# Side-chain swaps in a nanobody against a DUF3303 protein

The target is a DUF3303 domain-containing protein from the Terrabacteria group.

Target sequence: MVKATILVPVKDNDGRPFEWEAWQELQQRLLQFGGYTDGGLVAGAWESEGRVYQDENRQFIIALSSWRDVPRFLDLAEWVRVRFRQEAVYIEIAGIPEILAG

Starting nanobody, numbered sequentially along the chain: QVQLVETGGGLVQPGGSLRLSCTASGFDFSRSLLTWYRQAPGKQRELVAVIFSGDGSTNYTDSVRGRFTISRDNTKNMVYLQMNSLKPEDTAVYYCNVGASRSWGQGTQVTVSS

Backbone model:
Amino acid sequence: MVKATILVPVKDNDGRPFEWEAWQELQQRLLQFGGYTDGGLVAGAWESEGRVYQDENRQFIIALSSWRDVPRFLDLAEWVRVRFRQEAVYIEIAGIPEILAG
Amino acid sequence: QVQLVETGGGLVQPGGSLRLSCTASGFDFSRSLLTWYRQAPGKQRELVAVIFSGDGSTNYTDSVRGRFTISRDNTKNMVYLQMNSLKPEDTAVYYCNVGASRSWGQGTQVTVSS
């Protein structure tokens, strides 16, 4: 089993919530991995060039059967990036973080 | 578009070694996870190895663990696959990839035959 995590922003780049259909599509894709844990809303802060930025994400956790499923998870992450109109998406695989930029 | 070029394949006897190389353009290799895949004739492309961008952690499919080593050189924008103790079942076209890119190179053929 390989733990995989994806953070999905709750608002688009203009500060607007994403449409309900986007979240329904995401749930369908997560279920195709046999199930998922909704980790809820997480708030983050990060610093760049002397400024503090804040964001809110929804955390989703799935258990991959093996490392053979990592390509399918990467496909999901890229779909999220495009569907949620992000330049990059934060993921973790086996507790190891990555930022996927497309 | 990401452009990937794999090299280093060839014909080798069982028990032999090869080192594959991959270079890319159009993105910053240092901030991306890097992967090697392989595709045998009539089969789907499968993950072989991954190396993460942050701490340089690696992982492998069970069939190659202990025989193959993935490594990266961020200053040269390169990823490598050192393949030791090669077996006939390792015969395939090998492809590198970056992040979740759907762009693929031509691959490099590895043939293990006695």
């Amino acid at each position: 089993m390989v733990k995989a995590t994806i953070l999905v922003p709750v608002k688009d780049n203009d500060g607007r919530p994403f449409e309900w259909e986007a979240w329904q599509e995401l749930q369908q894709r997560l279920l195709q991995f046999g199930g998922y844990t909704d980790g809820g809303l997480v708030a983050g802060a990060w610093e760049s060039e002397g400024r503090v930025y804040q964001d809110e994400n929804r955390q989703f956790i799935i258990a991959l059967s093996s490392w053979r499923d990592v390509p399918r998870f990467l496909d999901l992450a890229e779909w999220v990036r495009v569907r949620f109109r992000q330049e990059a998406v934060y993921i973790e695989i086996a507790g190891i973080p990555e930022i996927l930029a497309g | 578009q990401v452009q990937l070029v794999e090299t280093g394949g060839g014909l080798v006897q069982p028990g032999g070694s090869l080192r594959l190389s991959c270079t890319a353009s159009g993105f910053d290799f240092s901030r991306s996870l890097l992967t090697w895949y392989r595709q045998a004739p009539g089969k789907q492309r499968e993950l072989v190895a991954v190396i993460f961008s942050g701490d340089g952690s690696t992982n492998y499919t069970d069939s190659v663990r202990g025989r193959f080593t993935i490594s990266r050189d961020n200053t040269k924008n390169m990823v490598y696959l050192q393949m030791n103790s090669l077996k006939p079942e390792d015969t395939a076209v090998y492809y590198c990839n970056v992040g979740a890119s759907r762009s693929w190179g031509q691959g490099t053929q590895v043939t293990v035959s006695s």

Every structure and every statement about binding here comes from computation, not from experiment.

## Phenylalanine in place of Ala100

In the starting design, which serves as the baseline, Ala100 of the binder's CDR3 loop rests against target Leu74. Phenylalanine here is predicted to weaken binding sharply. The mutant cannot be placed reliably on the target, perhaps because a ring is too large for a spot where a methyl group meets the helix.

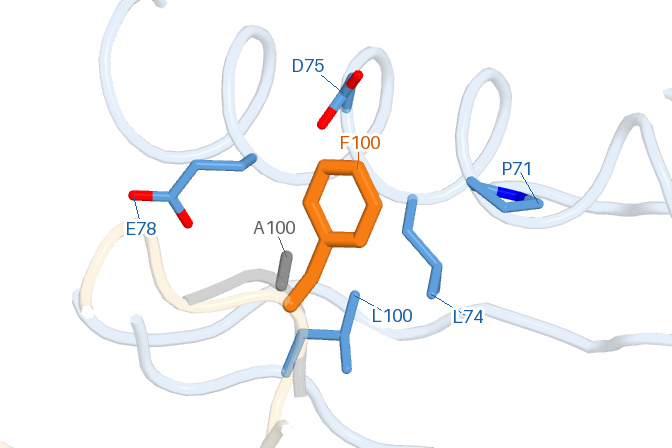
Phenylalanine in place of Ala100, overlaid on the baseline pose near target Pro71, Leu74 and Asp75, with the old side chain gray, the new one orange and target residues blue. Throughout, dashed lines are the polar contacts of just the one model drawn; only those that persist from model to model count as bonds in the text.

## Threonine in place of Gly99, serine in place of Arg102

In CDR3, Gly99 grazes target Leu74 and Leu100, while Arg102 just reaches target Asp75. The double mutant comes out far behind in the prediction, with no dependable binding arrangement. Threonine may crowd the interface, or serine may forfeit an attraction to the aspartate; the two effects cannot be separated.

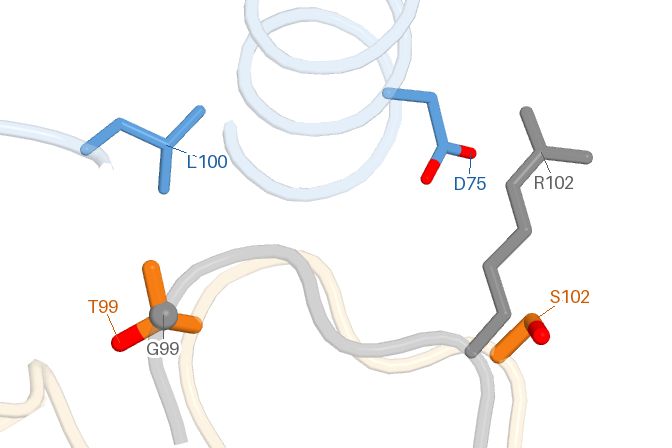
Threonine in place of Gly99 and serine in place of Arg102, with target Asp75 and Leu100.

## Asparagine in place of Asp28

Asp28, in CDR1, has no lasting contact with the target. Its neutral counterpart is predicted to be harmless but brings no gain, so the baseline stays. Asparagine makes no steady contact either, which probably explains why losing the charge matters little.

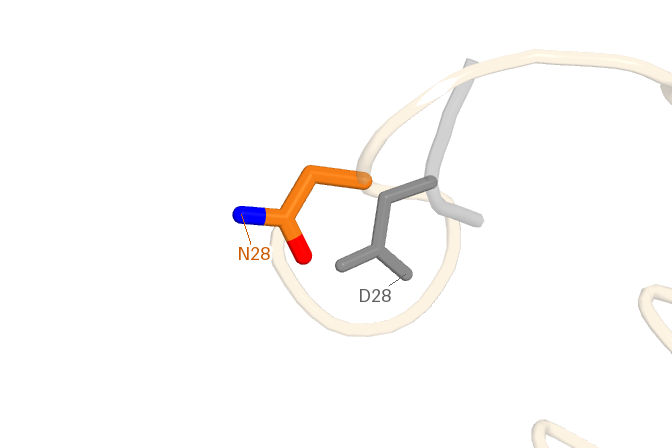
Asparagine in place of Asp28, with no target residue near enough to draw.

## Glutamine in place of Asn59

Asn59, in CDR2, lies against target Trp67. Predicted affinity is lower with glutamine. The longer side chain still meets the tryptophan, so the contacts alone do not explain the loss, though the extra methylene may position the amide less well.

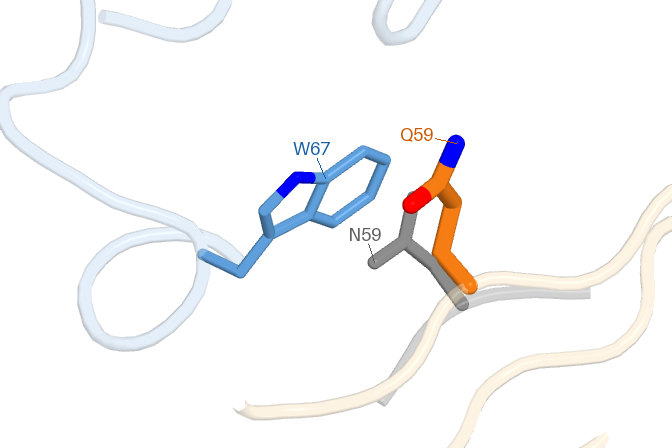
Glutamine in place of Asn59, beside target Trp67.

## Glycine in place of Ser32, isoleucine in place of Leu33

In CDR1, Ser32 brushes target Glu98, while Leu33 sits against target Leu74 and Glu98 and forms a backbone hydrogen bond with the latter. Together the swaps are predicted to diminish binding greatly, and the mutant's position becomes uncertain. Glycine could loosen the loop, or isoleucine, which branches nearer the backbone, could fit poorly.

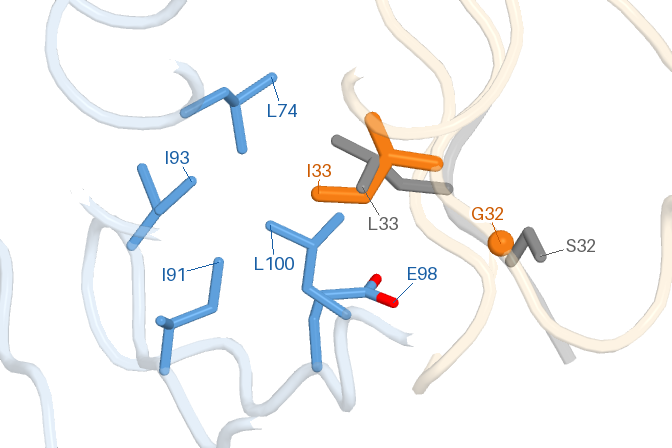
Glycine in place of Ser32 and isoleucine in place of Leu33, with target Leu74, Glu98 and Leu100.

## Arginine in place of Ser53, glutamate in place of Asp55

Ser53 of CDR2 holds target Glu98 through backbone and side-chain hydrogen bonds, and nearby Asp55 skims target Ile96. This pair is predicted to be very harmful, and no convincing complex forms in the model. Although arginine complements glutamate in charge, it is plausibly too long to reproduce serine's close hydrogen bonding. The swap at position 55 may also contribute.

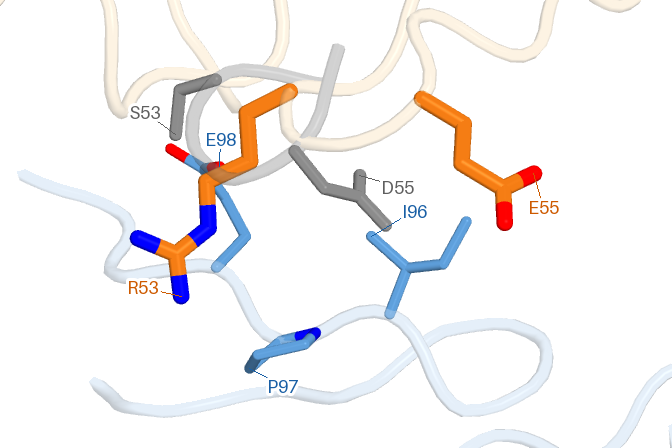
Arginine in place of Ser53 and glutamate in place of Asp55, with target Ile96, Pro97 and Glu98.

## Alanine in place of Leu33

This swap shortens the CDR1 side chain that meets target Leu74 and Glu98. Predicted affinity is much lower, and the binder has no well-defined placement. A methyl group probably cannot supply the nonpolar contact that leucine provides.

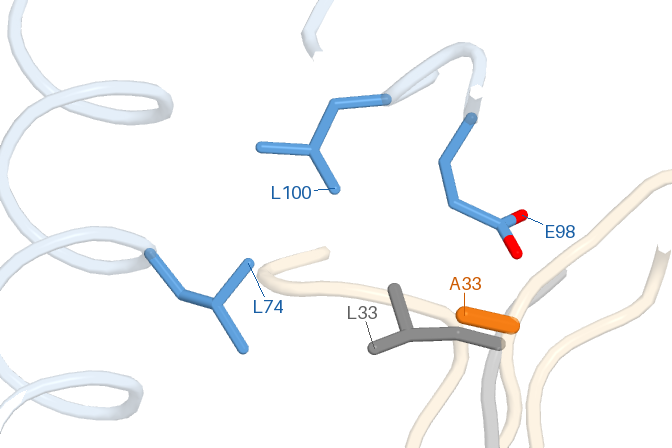
Alanine in place of Leu33, with target Leu74, Glu98 and Leu100.

## Methionine in place of Leu33, asparagine in place of Asp55

Binder Leu33 contacts target Leu74 and Glu98, whereas binder Asp55 only grazes target Ile96. The mutant is predicted to strengthen binding, and both swaps enter the baseline.

Met33 keeps leucine's packing partners and adds target Leu100, although the backbone hydrogen bond to Glu98 is no longer seen. Binder Asn55 remains peripheral, and binder Asn59 gains a hydrogen bond to target Trp67. Methionine's longer, flexible chain may fill the hydrophobic patch better, but neither swap is tested alone, so the credit belongs to the pair.

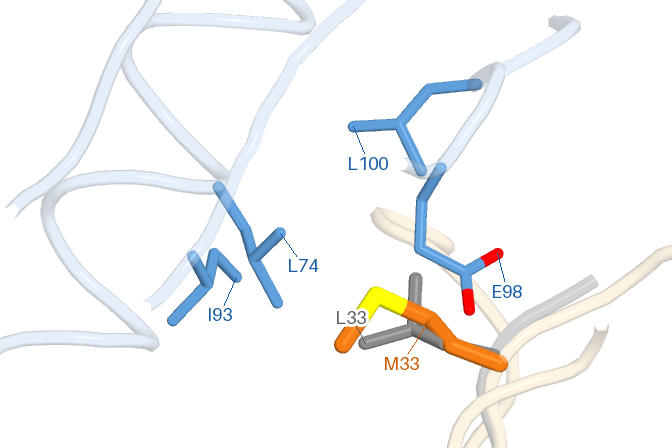
Methionine in place of Leu33, with target Leu74, Ile93, Glu98 and Leu100.

## Tyrosine in place of Phe52, threonine in place of Asn59

In CDR2, Phe52 nestles among target Trp67, Ile93, Ile96 and Glu98, and Asn59 leans on and hydrogen-bonds to that tryptophan. These swaps are predicted to weaken binding severely, leaving no trustworthy model of the complex. Tyrosine may push a hydroxyl into largely nonpolar surroundings, and threonine may miss the hydrogen bond; either could be responsible.

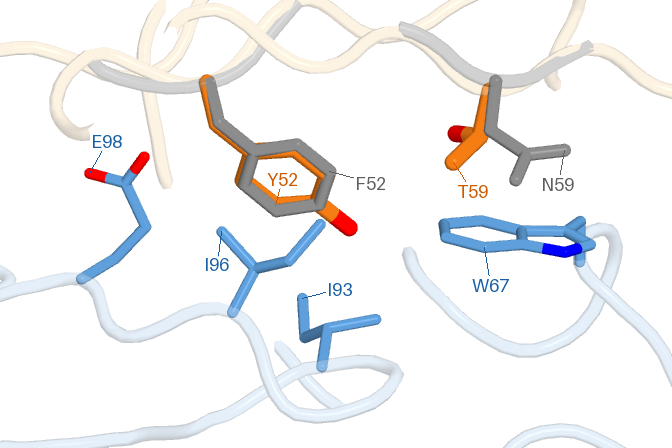
Tyrosine in place of Phe52 and threonine in place of Asn59, overlaid on the baseline pose with target Trp67, Ile93, Ile96 and Glu98.

## Serine in place of Thr58

Thr58, in CDR2, makes no persistent contact with the target. The serine mutant comes out ahead in the prediction and becomes the baseline, retaining Met33 and Asn55. Serine has no steady target partner either, so the contacts leave the gain unexplained. An indirect effect on the shape of CDR2 is possible.

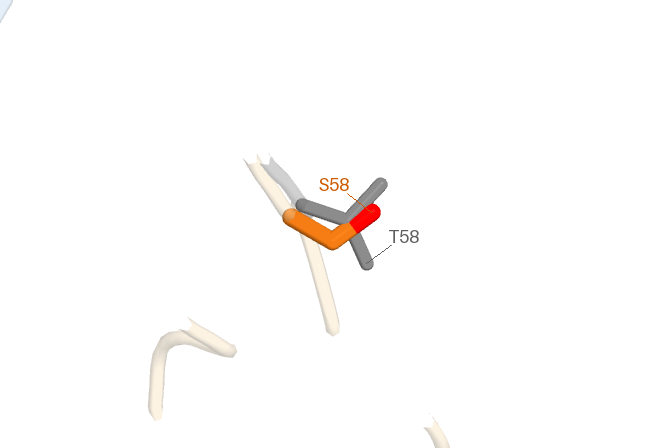
Serine in place of Thr58, with no target residue near enough to draw.

## Histidine in place of Met33

Binder Met33 spans target Leu74, Glu98 and Leu100. Histidine is predicted to diminish binding steeply, and the interface can no longer be modelled with confidence. A rigid, polar ring probably suits the two leucines less well than an aliphatic chain does.

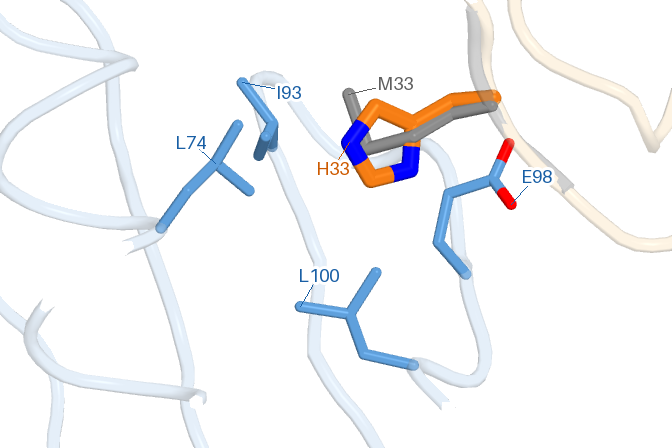
Histidine in place of Met33, overlaid on the baseline pose with target Leu74, Ile93, Glu98 and Leu100.

## Valine in place of Asn59

The baseline's Asn59 both touches target Trp67 and hydrogen-bonds to it. With valine, predicted affinity is far lower and no reliable orientation emerges. Valine's side chain cannot form that bond. Since glutamine also falls short, the position seems to depend on asparagine's length as well as its polarity.

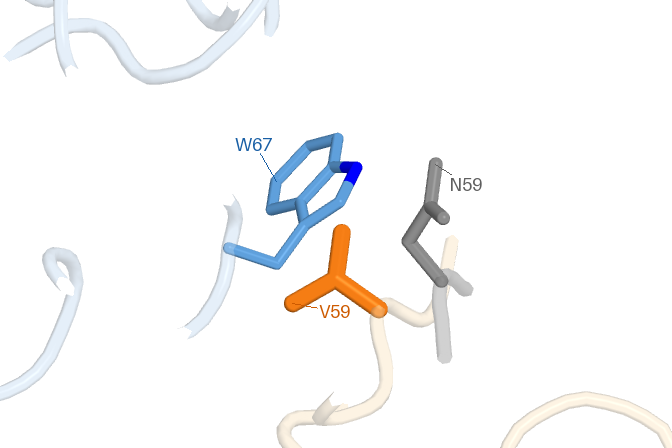
Valine in place of Asn59, beside target Trp67.

## Serine in place of Arg31, tryptophan in place of Val50

Arg31 of CDR1 lightly contacts target Glu98 and Ile99, and Val50 of CDR2 abuts target Trp67. In the prediction this mutant comes out well behind the baseline, without a settled binding position. The bulky new tryptophan may collide with the target's own, though removing a positive charge near Glu98 could matter too.

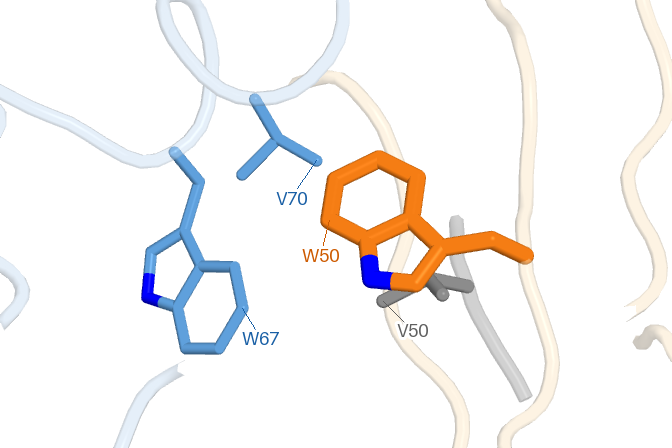
Tryptophan in place of Val50, with target Trp67 and Val70.

## Lysine in place of Met33

This swap again replaces the binder methionine that lies against target Leu74, Glu98 and Leu100. It is predicted to be highly harmful, and the resulting complex is too uncertain to assign contacts. Lysine is long and flexible like methionine, but the cost of burying its charge among leucines likely outweighs any attraction to Glu98.

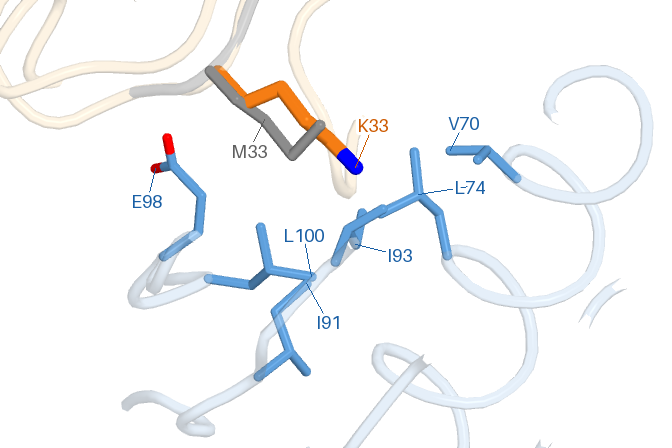
Lysine in place of Met33, overlaid on the baseline pose with target Leu74, Ile93, Glu98 and Leu100.

## Leucine in place of Gly54, aspartate in place of Asn59

Within CDR2, Gly54 makes glancing contact with target Glu98, and Asn59 is hydrogen-bonded to target Trp67. The combination is predicted to weaken binding markedly, and the mutant finds no clear seat on the target. Leucine may strain a turn that relies on glycine, while aspartate adds a charge and removes a hydrogen-bond donor. Their separate shares are unknown.

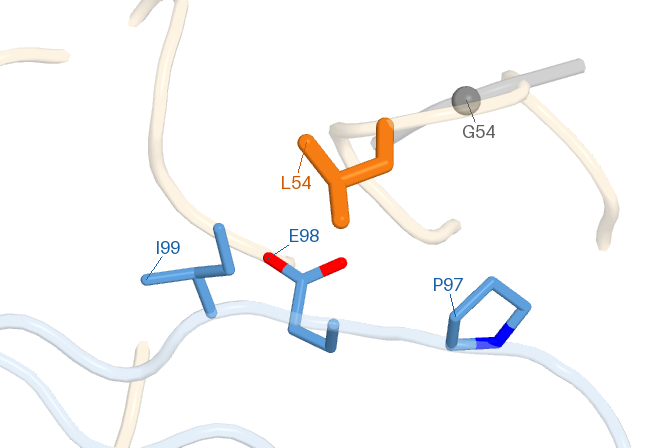
Leucine in place of Gly54, with target Pro97, Glu98 and Ile99.

## Methionine in place of Phe52

The ring of binder Phe52 bridges target Trp67, Ile93, Ile96 and Glu98. Predicted affinity is much lower with methionine, and no credible bound arrangement appears. Because methionine is also nonpolar, the result suggests that this site needs the breadth and rigidity of a phenyl ring.

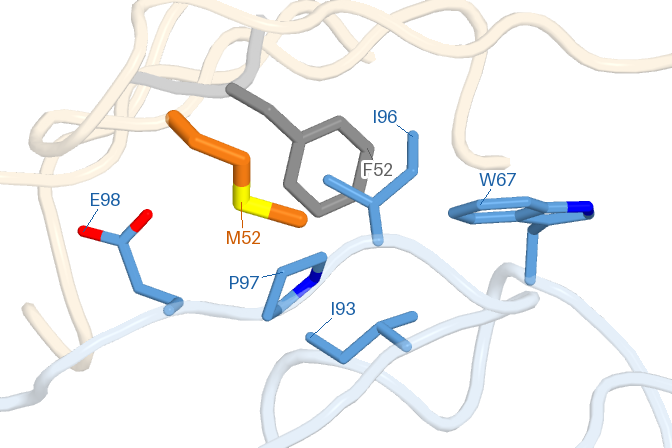
Methionine in place of Phe52, with target Trp67, Ile93, Ile96 and Glu98.

## Leucine in place of Gly99

Binder Gly99 sits just within reach of target Leu74 and Leu100. The leucine mutant comes out far behind in the prediction, with its placement unresolved. Together with the earlier threonine-containing mutant, this suggests that there is little room for a side chain, or that CDR3 needs glycine's backbone freedom.

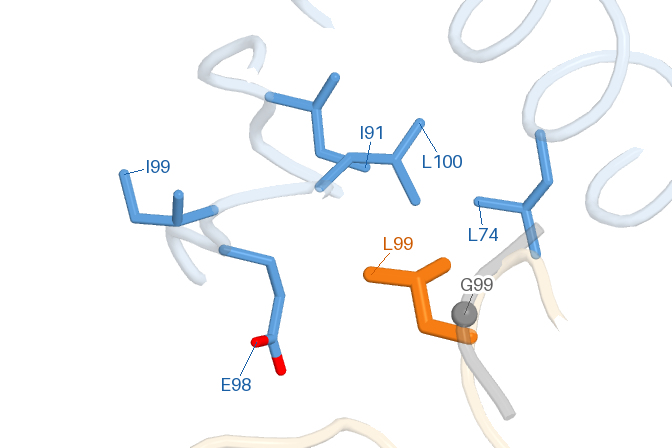
Leucine in place of Gly99, with target Leu74, Ile91 and Leu100.

## The resulting design and what the target favors

The best design carries methionine in place of Leu33, asparagine in place of Asp55 and serine in place of Thr58. Its predicted affinity is much higher than that of the starting nanobody, although the interface is modelled with only moderate confidence.

Final sequence: QVQLVETGGGLVQPGGSLRLSCTASGFDFSRSMLTWYRQAPGKQRELVAVIFSGNGSSNYTDSVRGRFTISRDNTKNMVYLQMNSLKPEDTAVYYCNVGASRSWGQGTQVTVSS

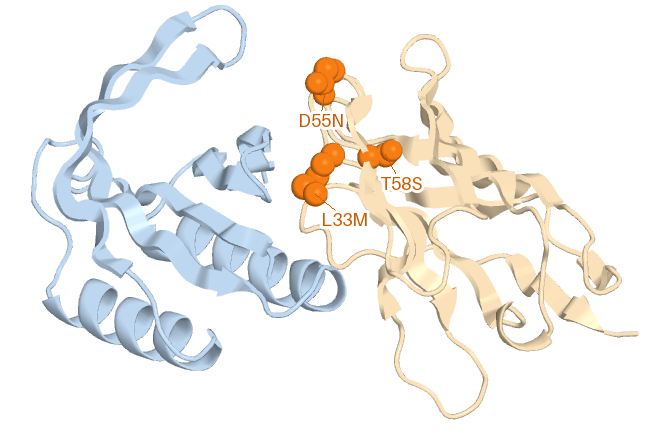
The whole final complex, with the target pale blue, the binder pale orange and side chains that differ from the start as orange spheres.

The predictions favor a binder that closely covers the nonpolar surface formed by the target's helical Trp67, Pro71 and Leu74 and its strand residues Ile93, Ile96 and Leu100. On the binder, this means phenylalanine at 52 and a long, flexible, uncharged side chain at 33, where the best design has methionine. Framework Tyr37 and Leu47 cover target Pro71, with Leu47 also reaching Trp67, though neither binder position is varied.

The favored polar contacts come from short side chains: binder Asn59 with target Trp67, and binder Ser53 with target Glu98. Serine is also preferred at binder position 58, for reasons the contacts do not reveal. Support for keeping Ser53 and Val50, and for adopting Asn55, rests on paired swaps and is less certain.

On the binder, the predictions argue against alanine, histidine or lysine at 33, against replacing Phe52 or Asn59, and against adding bulk at Gly99, Ala100 and probably Val50.